Mutations in an antibody Fv against a DUF2271 domain-containing protein

The target is a DUF2271 domain-containing protein from Pseudomonadota.

Target sequence: MLLSLPAQLRKYLLVGASLLAFALPAQAKEAVVLVQLNEYNGPEAYFHVYLVNPKGKFDRTLWVSGPDKIWWPDSKRWFGYHSRAREDVDGITGASTAPGARSVMRIDIDPALVDAGYKLRVETSVENADNVQTDAEVDLTKANQRQKIAGTGYVRYIRYKL

Starting Fv, numbered sequentially along each chain: VH: EVQLVQSGAEVKKPGSSVKVSCKASGGSISNVDISWVRQAPGQGLEWMGGIIITLDLANYAQKFQGRVTITADESTSTAYMELSSLRSEDTAVYYCARFEADPDTFKVSWGQGTLVTVSS VL: NFMLTQPHSVSESPGKTVTISCTRSSGSIGDYSVYWYQQRPGSAPTTVIYRNDKRPSGVPDRFSGSIDSSSNSASLTISGLKTEDEADYYCQSTDLDLLILVFGGGTKLTVL

In silico complex, binder last:
Amino acid sequence: MLLSLPAQLRKYLLVGASLLAFALPAQAKEAVVLVQLNEYNGPEAYFHVYLVNPKGKFDRTLWVSGPDKIWWPDSKRWFGYHSRAREDVDGITGASTAPGARSVMRIDIDPALVDAGYKLRVETSVENADNVQTDAEVDLTKANQRQKIAGTGYVRYIRYKL
Amino acid sequence: EVQLVQSGAEVKKPGSSVKVSCKASGGSISNVDISWVRQAPGQGLEWMGGIIITLDLANYAQKFQGRVTITADESTSTAYMELSSLRSEDTAVYYCARFEADPDTFKVSWGQGTLVTVSS
Amino acid sequence: NFMLTQPHSVSESPGKTVTISCTRSSGSIGDYSVYWYQQRPGSAPTTVIYRNDKRPSGVPDRFSGSIDSSSNSASLTISGLKTEDEADYYCQSTDLDLLILVFGGGTKLTVL
């Protein structure tokens, strides 16, 4: 019965299959984010890397540098977002980072977010010192890849590769 | 313990190129910077360039800009330095080095060195 | 770019203390990490100090590093000198904004 179908119907079926193949969703792709700290005088820093959507709102946490949750509230803006969003960050939490050291994190990024008005933002806190709510911020674009993005406080610069 | 193991000595003619490899043994070169440093006979240490492997971002000393290429292959844990248009003044021992201390052992690693001799 | 200046040579007797200086020509010495390397003849260099004053595992505590902002210099101090400390010593610093490293000219330490 299927072999007796008109040629137009067989062509229509092939076109439909091709259109479905082109509609496959983009898969998350591993990006690299590097955070370089200044040689400041003080204890190791906790920092939090998160996405900001095109409307300027918190999207989600990408990385937590600093595993002890007792210190997370010192990053006040990030912690407020994290707590309200009820995120699970167990798979994206790492060690704190010493002054003058760098942290390199591998993060899954949906390619659809690139060149789409999203930003990476870093908030940093150090024990018994002021936190810096926007220590670094950069548009998530192909053009900004590998570029040095100066920090404002504890962060000397960030770089990323998509 | 992570060790940096370099390729063997080479004898080259002027005008040719050399490519020296630097393989991490017992670990990975992910999340580290690798530098290349050379030392001519009787001379001091001279930084040639380096690479941030995770970013695929190389930078070179001005003296070597245009003649040196530094690359890495994370899948094999190997960094490479290629120096072109060789001249007799390029006769030296070439080292790779990882300058950040290993967080587990606190050791800073140097490769064993690769002698490159440029002679006619 | 900047330069790091070291004395060409220093000498001292076994059991005594020697200090090797490393002066930065531009930019503040305290804004970037300083490393110290030991090189014995015929051998690859080894790190004796990283990030100003820290010792890698296996380096004796008689090796110490320091920074002096007033003279814009770093120092390597070796106390209780041993004959095995006779080597060339190099300081190294960076400009992280330019992603470059600079070595000092090296200091030959003689233990007499």
């Amino acid at each position: 019965m299927l072999l007796s179908l008109p040629a137009q119907l067989r062509k229509y079926l092939l076109v439909g299959a091709s259109l479905l193949a082109f509609a496959l969703p983009a898969q998350a792709k591993e990006a690299v984010v590097l955070v370089q700290l200044n040689e400041y005088n003080g204890p190791e820093a906790y920092f939090h890397v998160y996405l900001v959507n095109p409307k300027g709102k918190f999207d989600r946490t990408l990385w937590v540098s600093g595993p002890d949750k007792i210190w997370w509230p010192d990053s006040k803006r990030w912690f407020g977002y994290h707590s309200r969003a009820r995120e699970d960050v167990d798979g994206i939490t790492g060690a704190s980072t010493a002054p003058g050291a760098r942290s390199v994190m591998r993060i899954d990024i949906d390619p659809a977010l690139v060149d789409a008005g999203y930003k990476l933002r870093v908030e940093t806190s150090v024990e018994n010192a002021d936190n810096v709510q926007t220590d670094a911020e950069v548009d998530l674009t192909k053009a900004n890849q590998r570029q040095k993005i100066a920090g404002t406080g504890y962060v000397r610069y960030i770089r990323y590769k998509l | 313990e992570v060790q940096l193991v370099q390729s063997g000595a080479e004898v080259k003619k002027p005008g040719s190129s050399v490519k020296v490899s630097c393989k991490a043994s017992g670990g990975s070169i992910s999340n580290v910077d690798i530098s290349w440093v050379r030392q001519a006979p009787g001379q001091g240490l001279e930084w040639m360039g380096g690479i941030i492997i995770t970013l695929d971002l190389a930078n070179y000393a001005q003296k070597f800009q245009g003649r040196v290429t530094i690359t890495a292959d994370e899948s094999t844990s190997t960094a490479y330095m290629e120096l072109s248009s060789l001249r007799s003044e390029d006769t030296a021992v070439y080292y790779c080095a990882r300058f950040e201390a290993d967080p587990d052992t606190f050791k800073v690693s140097w490769g064993q060195g690769t002698l490159v001799t440029v002679s006619s | 770019n900047f330069m790091l200046t070291q004395p060409h040579s220093v000498s001292e007797s076994p059991g005594k203390t020697v200090t090797i200086s490393c002066t930065r020509s531009s930019g503040s010495i305290g804004d970037y990490s300083v490393y110290w390397y030991q090189q014995r003849p015929g051998s690859a260099p080894t790190t004796v100090i990283y990030r100003n004053d820290k010792r890698p595992s296996g380096v004796p505590d008689r090796f110490s590093g320091s920074i002096d902002s007033s003279s814009n210099s770093a120092s390597l101090t070796i106390s209780g000198l041993k004959t095995e400390d006779e080597a060339d010593y190099y300081c190294q610093s960076t400009d992280l904004d330019l992603l470059i490293l600079v070595f000092g000219g090296g200091t030959k330490l003689t233990v007499l």

All structures and binding effects described here are computed predictions, not laboratory measurements.

Variant 1. Heavy D104→K and light L96→E together give a predicted gain over the starting design. In CDR-L3, light L96 rests against target R156, whereas the glutamate forms a salt bridge with target K148. Neighbouring light D97 gains a backbone hydrogen bond to target Y157. Heavy 104, in CDR-H3, goes from no stable contact to grazing target A95. An acid plausibly suits this basic patch, although the two effects cannot be separated. Both mutations enter the baseline.

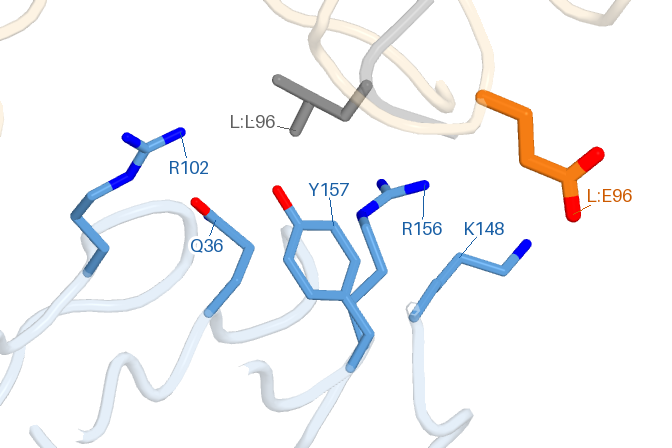
Light L96→E near target Q36, R102, K148, R156 and Y157, with the old side chain gray, the new one orange and target residues blue. Dashes in these pictures mark polar contacts in a single prediction; a bond that most other predictions lack is treated as absent in the text.

Variant 2. Heavy D56→G with light S33→M comes out far behind the baseline in the prediction. Light S33, in CDR-L1, hydrogen-bonds to target E39, while heavy D56, in CDR-H2, only brushes target R146 and K161. The variant has no reliably modelled complex. Methionine may crowd a small polar site, or glycine may loosen its loop. Neither mutation is kept.

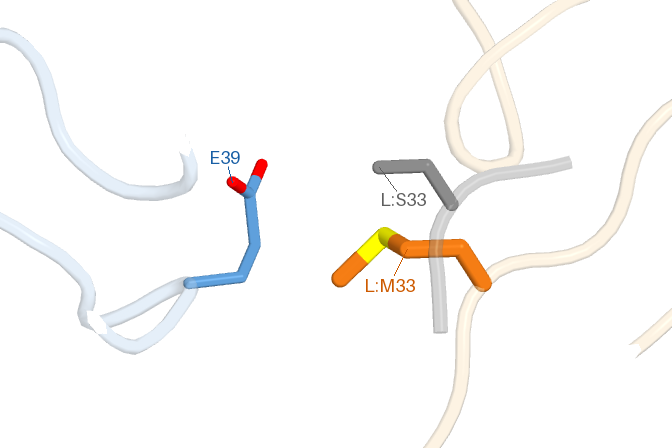
Light S33→M beside target E39.

Variant 3. Heavy L55→D and light D97→N bring a large predicted loss. Heavy L55, in CDR-H2, nestles among target V32, L34, R159 and Y160, and light D97 forms a salt bridge with target K148. No dependable binding arrangement emerges for the variant. Placing a charge against a largely nonpolar surface is probably costly, as is neutralizing the acid of an ion pair. The baseline stands.

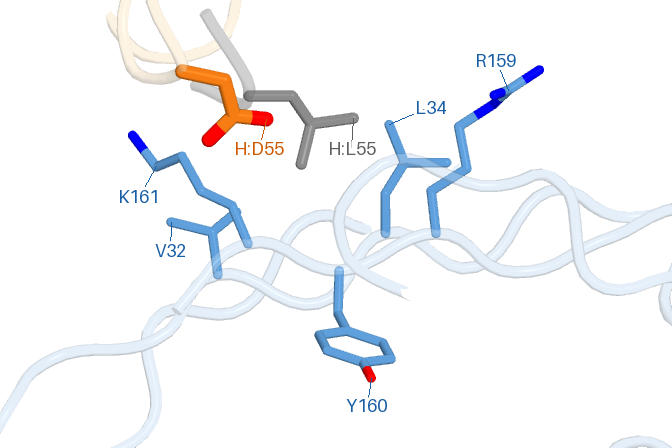
Heavy L55→D, superimposed on the baseline pose, with target V32, L34, R159, Y160 and K161.

Variant 4. With heavy D33→E and light L98→N, the Fv is predicted to bind much more weakly. In the baseline, heavy D33 of CDR-H1 pairs with target R102, and light L98 of CDR-L3 lies against target Q36, R156 and Y157. The variant's placement is too uncertain to assign contacts. The longer acid may misalign the salt bridge, and asparagine may be a poor substitute for leucine's nonpolar surface. Both are discarded.

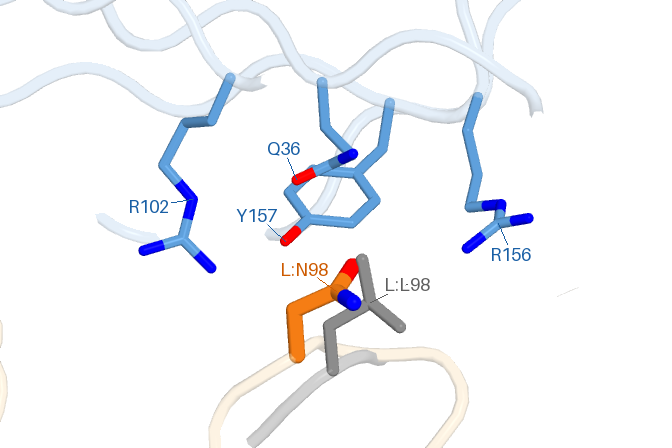
Light L98→N with target Q36, R102, R156 and Y157.

Variant 5. Heavy N31→S plus light R51→A comes out behind in the prediction. Heavy 31, in CDR-H1, loses its packing against target V104. Light 51, in CDR-L2, gives up a salt bridge with target E39 and a hydrogen bond to the backbone of target P99. In CDR-H3, heavy P103 meets target A98 while heavy A101 leaves target R102. The shorter side chains seem unable to reach their partners, but which loss matters is unclear. The baseline is retained.

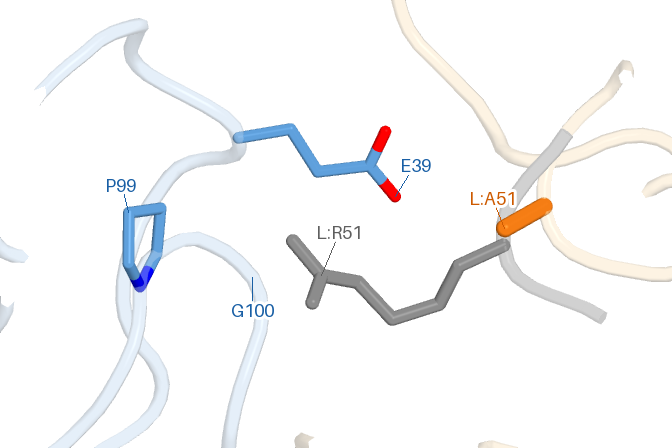
Light R51→A with target E39, P99 and G100.

Variant 6. Heavy N31→D alone leaves predicted binding about the same. Aspartate has asparagine's shape but only skims target V104, and heavy F106 loses its contact with target G100. Close packing at heavy 31 therefore appears to contribute little. The mutation is not adopted.

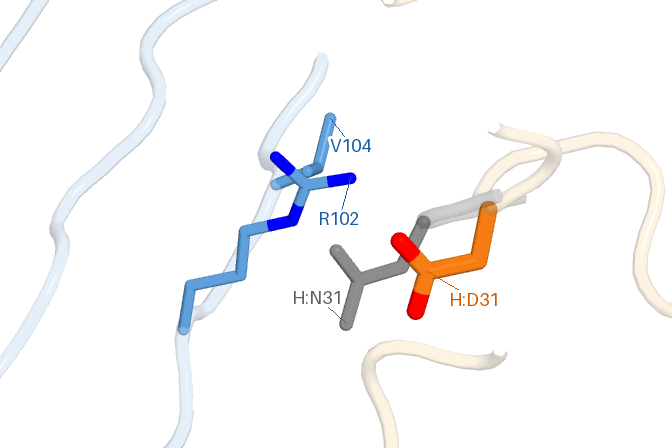
Heavy N31→D near target R102 and V104.

Variant 7. The Fv carrying heavy I52→M and heavy A101→R is predicted to bind more tightly. In CDR-H2, heavy I52 scarcely reaches target L34 and R102, whereas methionine packs against that arginine. In CDR-H3, heavy R101 keeps alanine's contact with target R102 and adds a hydrogen bond between the two backbones. This brings two positive charges close, but the improved fit apparently outweighs the repulsion. Both mutations join the baseline.

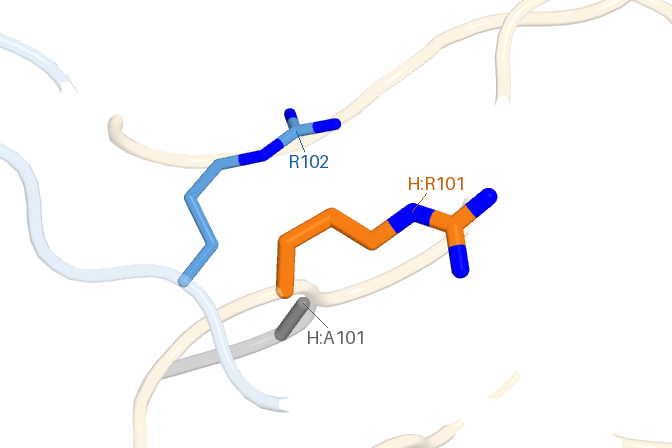
Heavy A101→R beside target R102.

Variant 8. Heavy T54→P yields a predicted gain. Both side chains sit against target V104, although threonine's backbone hydrogen bond to target K161 is absent from this model. Heavy S30, through its backbone, and heavy N31 now hydrogen-bond to target R106. Proline restricts backbone motion, so it may hold CDR-H2 in a shape that helps the adjacent CDR-H1 engage. It is carried forward.

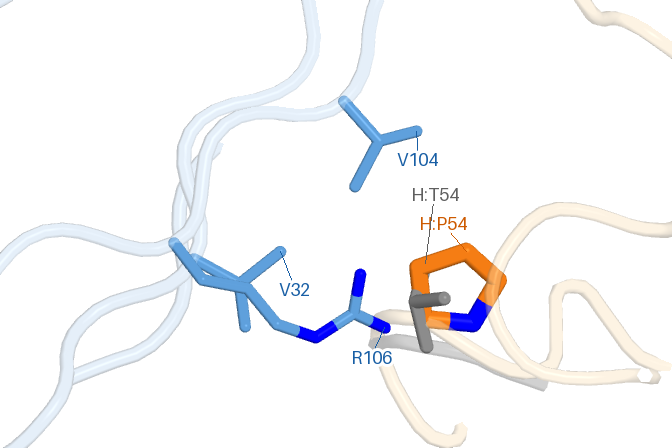
Heavy T54→P with target V32, V104 and R106.

Variant 9. Heavy R101→E produces a predicted loss. Glutamate might be expected to attract target R102, yet it makes only glancing contact, losing arginine's packing and backbone hydrogen bond without forming a salt bridge. Fit seems to count for more than charge at this position. Arginine stays.

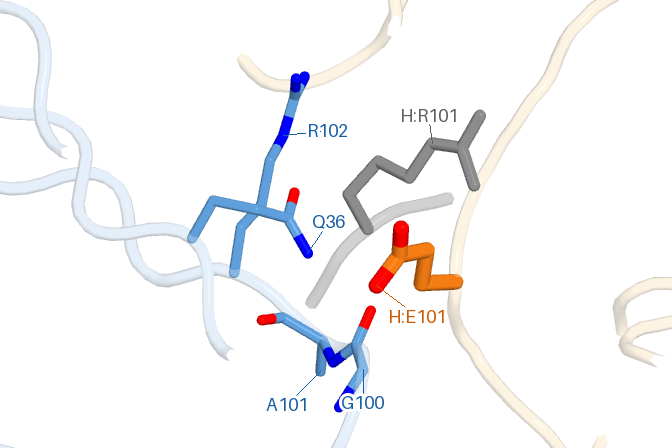
Heavy R101→E with target Q36, G100, A101 and R102.

Variant 10. Heavy K104→M with light R51→V comes out about level in the prediction. Neither residue at heavy 104 has a stable contact here. Valine at light 51 gives up the links to target E39 and P99, while light L98 gains packing against target Y157. Those links thus look dispensable in this setting, which cautions against blaming them alone for variant 5. The baseline is unchanged.

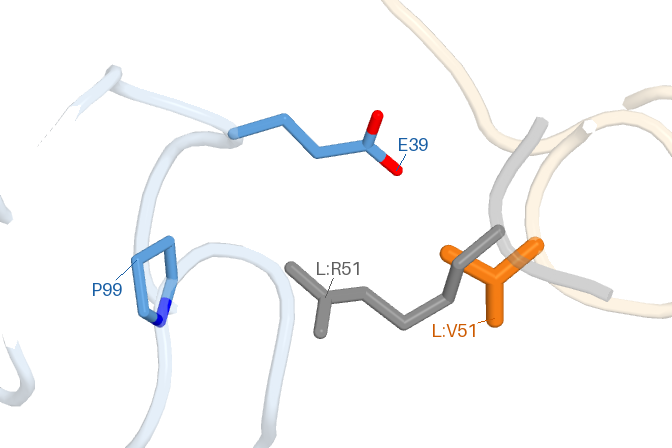
Light R51→V with target E39 and P99.

Variant 11. A predicted loss follows from heavy S30→G and heavy F106→R. Glycine preserves the backbone hydrogen bond to target R106. In CDR-H3, heavy 106 trades aromatic packing on target G100 and A101 for a salt bridge with target E39 and a hydrogen bond to the backbone of target G100. Heavy P54 gains a backbone bond to target K161, but those from heavy R101 to target R102 and from light D97 to target Y157 disappear. The new polar contacts may not repay the disturbed fit, and the pair is dropped.

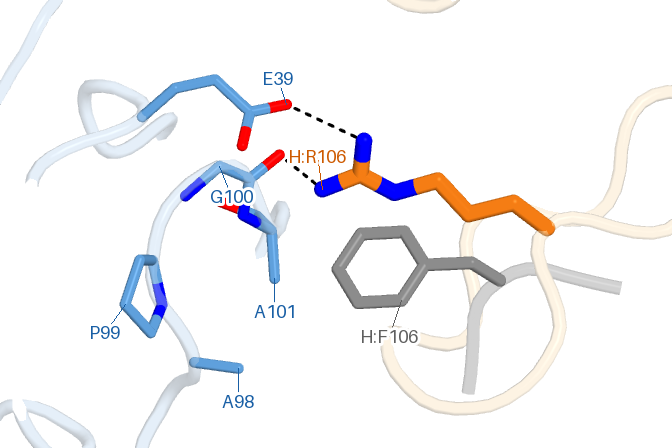
Heavy F106→R with target E39, A98, P99, G100 and A101.

Variant 12. Heavy S30→F and light S33→N make little predicted difference. Phenylalanine exchanges the backbone hydrogen bond to target R106 for packing against target V32, V104 and R106, and heavy N31 switches its hydrogen bonding from target R106 to R102. Asparagine at light 33 keeps the bond to target E39, consistent with a preference for small polar residues there. Neither mutation is retained.

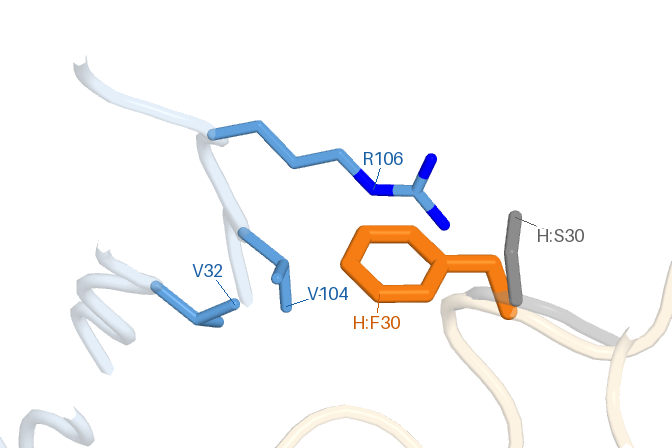
Heavy S30→F with target V32, V104 and R106.

Variant 13. Heavy D56→A together with light D31→L is roughly neutral in the prediction. Heavy 56 remains at the fringe, just reaching target R146. Light 31, in CDR-L1, bonds to target R156 through its backbone before and after, which may explain why such a different side chain is tolerated. The baseline stays as it is.

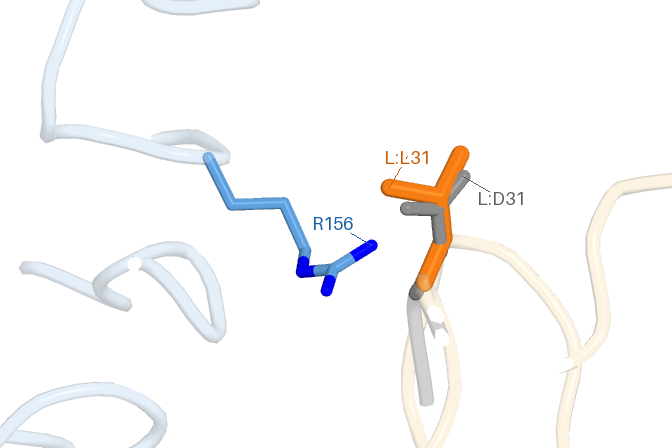
Light D31→L beside target R156.

Variant 14. Light Y32→D comes out ahead in the prediction. The CDR-L1 tyrosine leans on target R156, whereas aspartate forms a salt bridge with it. Nearby, light E96 gains a salt bridge with target R102 and takes over packing against target Q36 from light L98, while light D97 loses its backbone bond to target Y157. Better charge pairing across this basic patch is the likely benefit. The mutation enters the baseline.

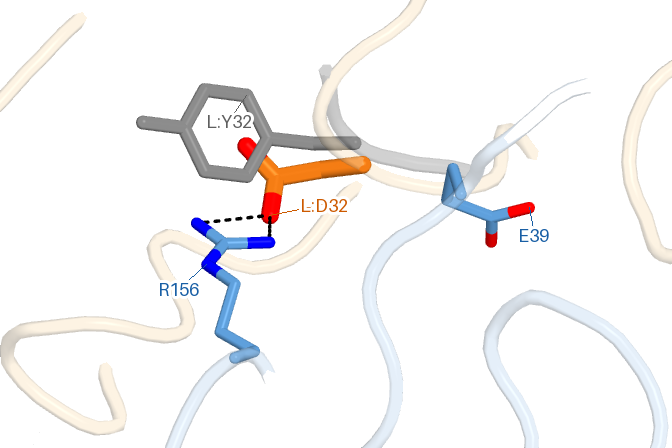
Light Y32→D with target E39 and R156.

Variant 14 is the best design overall and is predicted to bind far more tightly than the start. It carries heavy I52→M, T54→P, A101→R and D104→K, with light Y32→D and L96→E.

Final sequence: VH: EVQLVQSGAEVKKPGSSVKVSCKASGGSISNVDISWVRQAPGQGLEWMGGIMIPLDLANYAQKFQGRVTITADESTSTAYMELSSLRSEDTAVYYCARFERDPKTFKVSWGQGTLVTVSS VL: NFMLTQPHSVSESPGKTVTISCTRSSGSIGDDSVYWYQQRPGSAPTTVIYRNDKRPSGVPDRFSGSIDSSSNSASLTISGLKTEDEADYYCQSTDEDLLILVFGGGTKLTVL

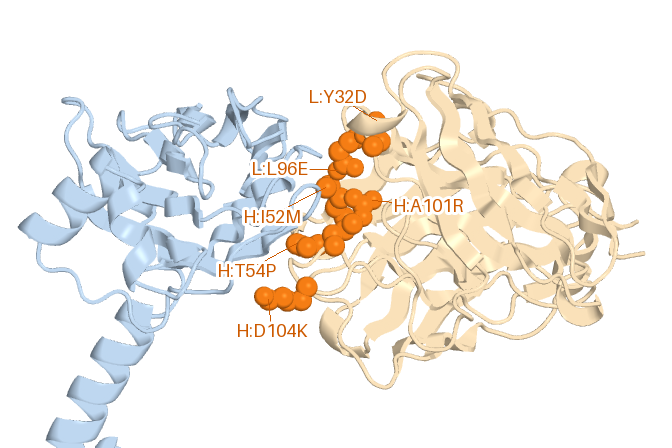
The whole final complex, with the target pale blue, the binder pale orange and side chains that differ from the start as orange spheres.

Against this target, the predictions favor acids facing the basic residues: light D32, E96 and D97 toward target R156, R102 and K148, and heavy D33 toward target R102. They also favor a nonpolar CDR-H2, with heavy M52, P54, L55 and L57 covering the strands around target V32, L34, V104 and R159. In CDR-H3 they favor close fit, with heavy R101 alongside target R102 and heavy F106 over target G100 and A101. Heavy K104 pairs with target E44 in the final model, though its own contribution is uncertain, and a small polar residue at light 33 suits target E39. Heavy 30, 31 and 56 and light 31 each tolerate at least one substitution.

The predictions disfavor glutamate at heavy 101, despite its complementary charge. On the less direct evidence of paired mutations, they also argue against an acid at heavy 55, a longer acid at heavy 33, arginine at heavy 106, methionine at light 33 and asparagine at light 97 or 98.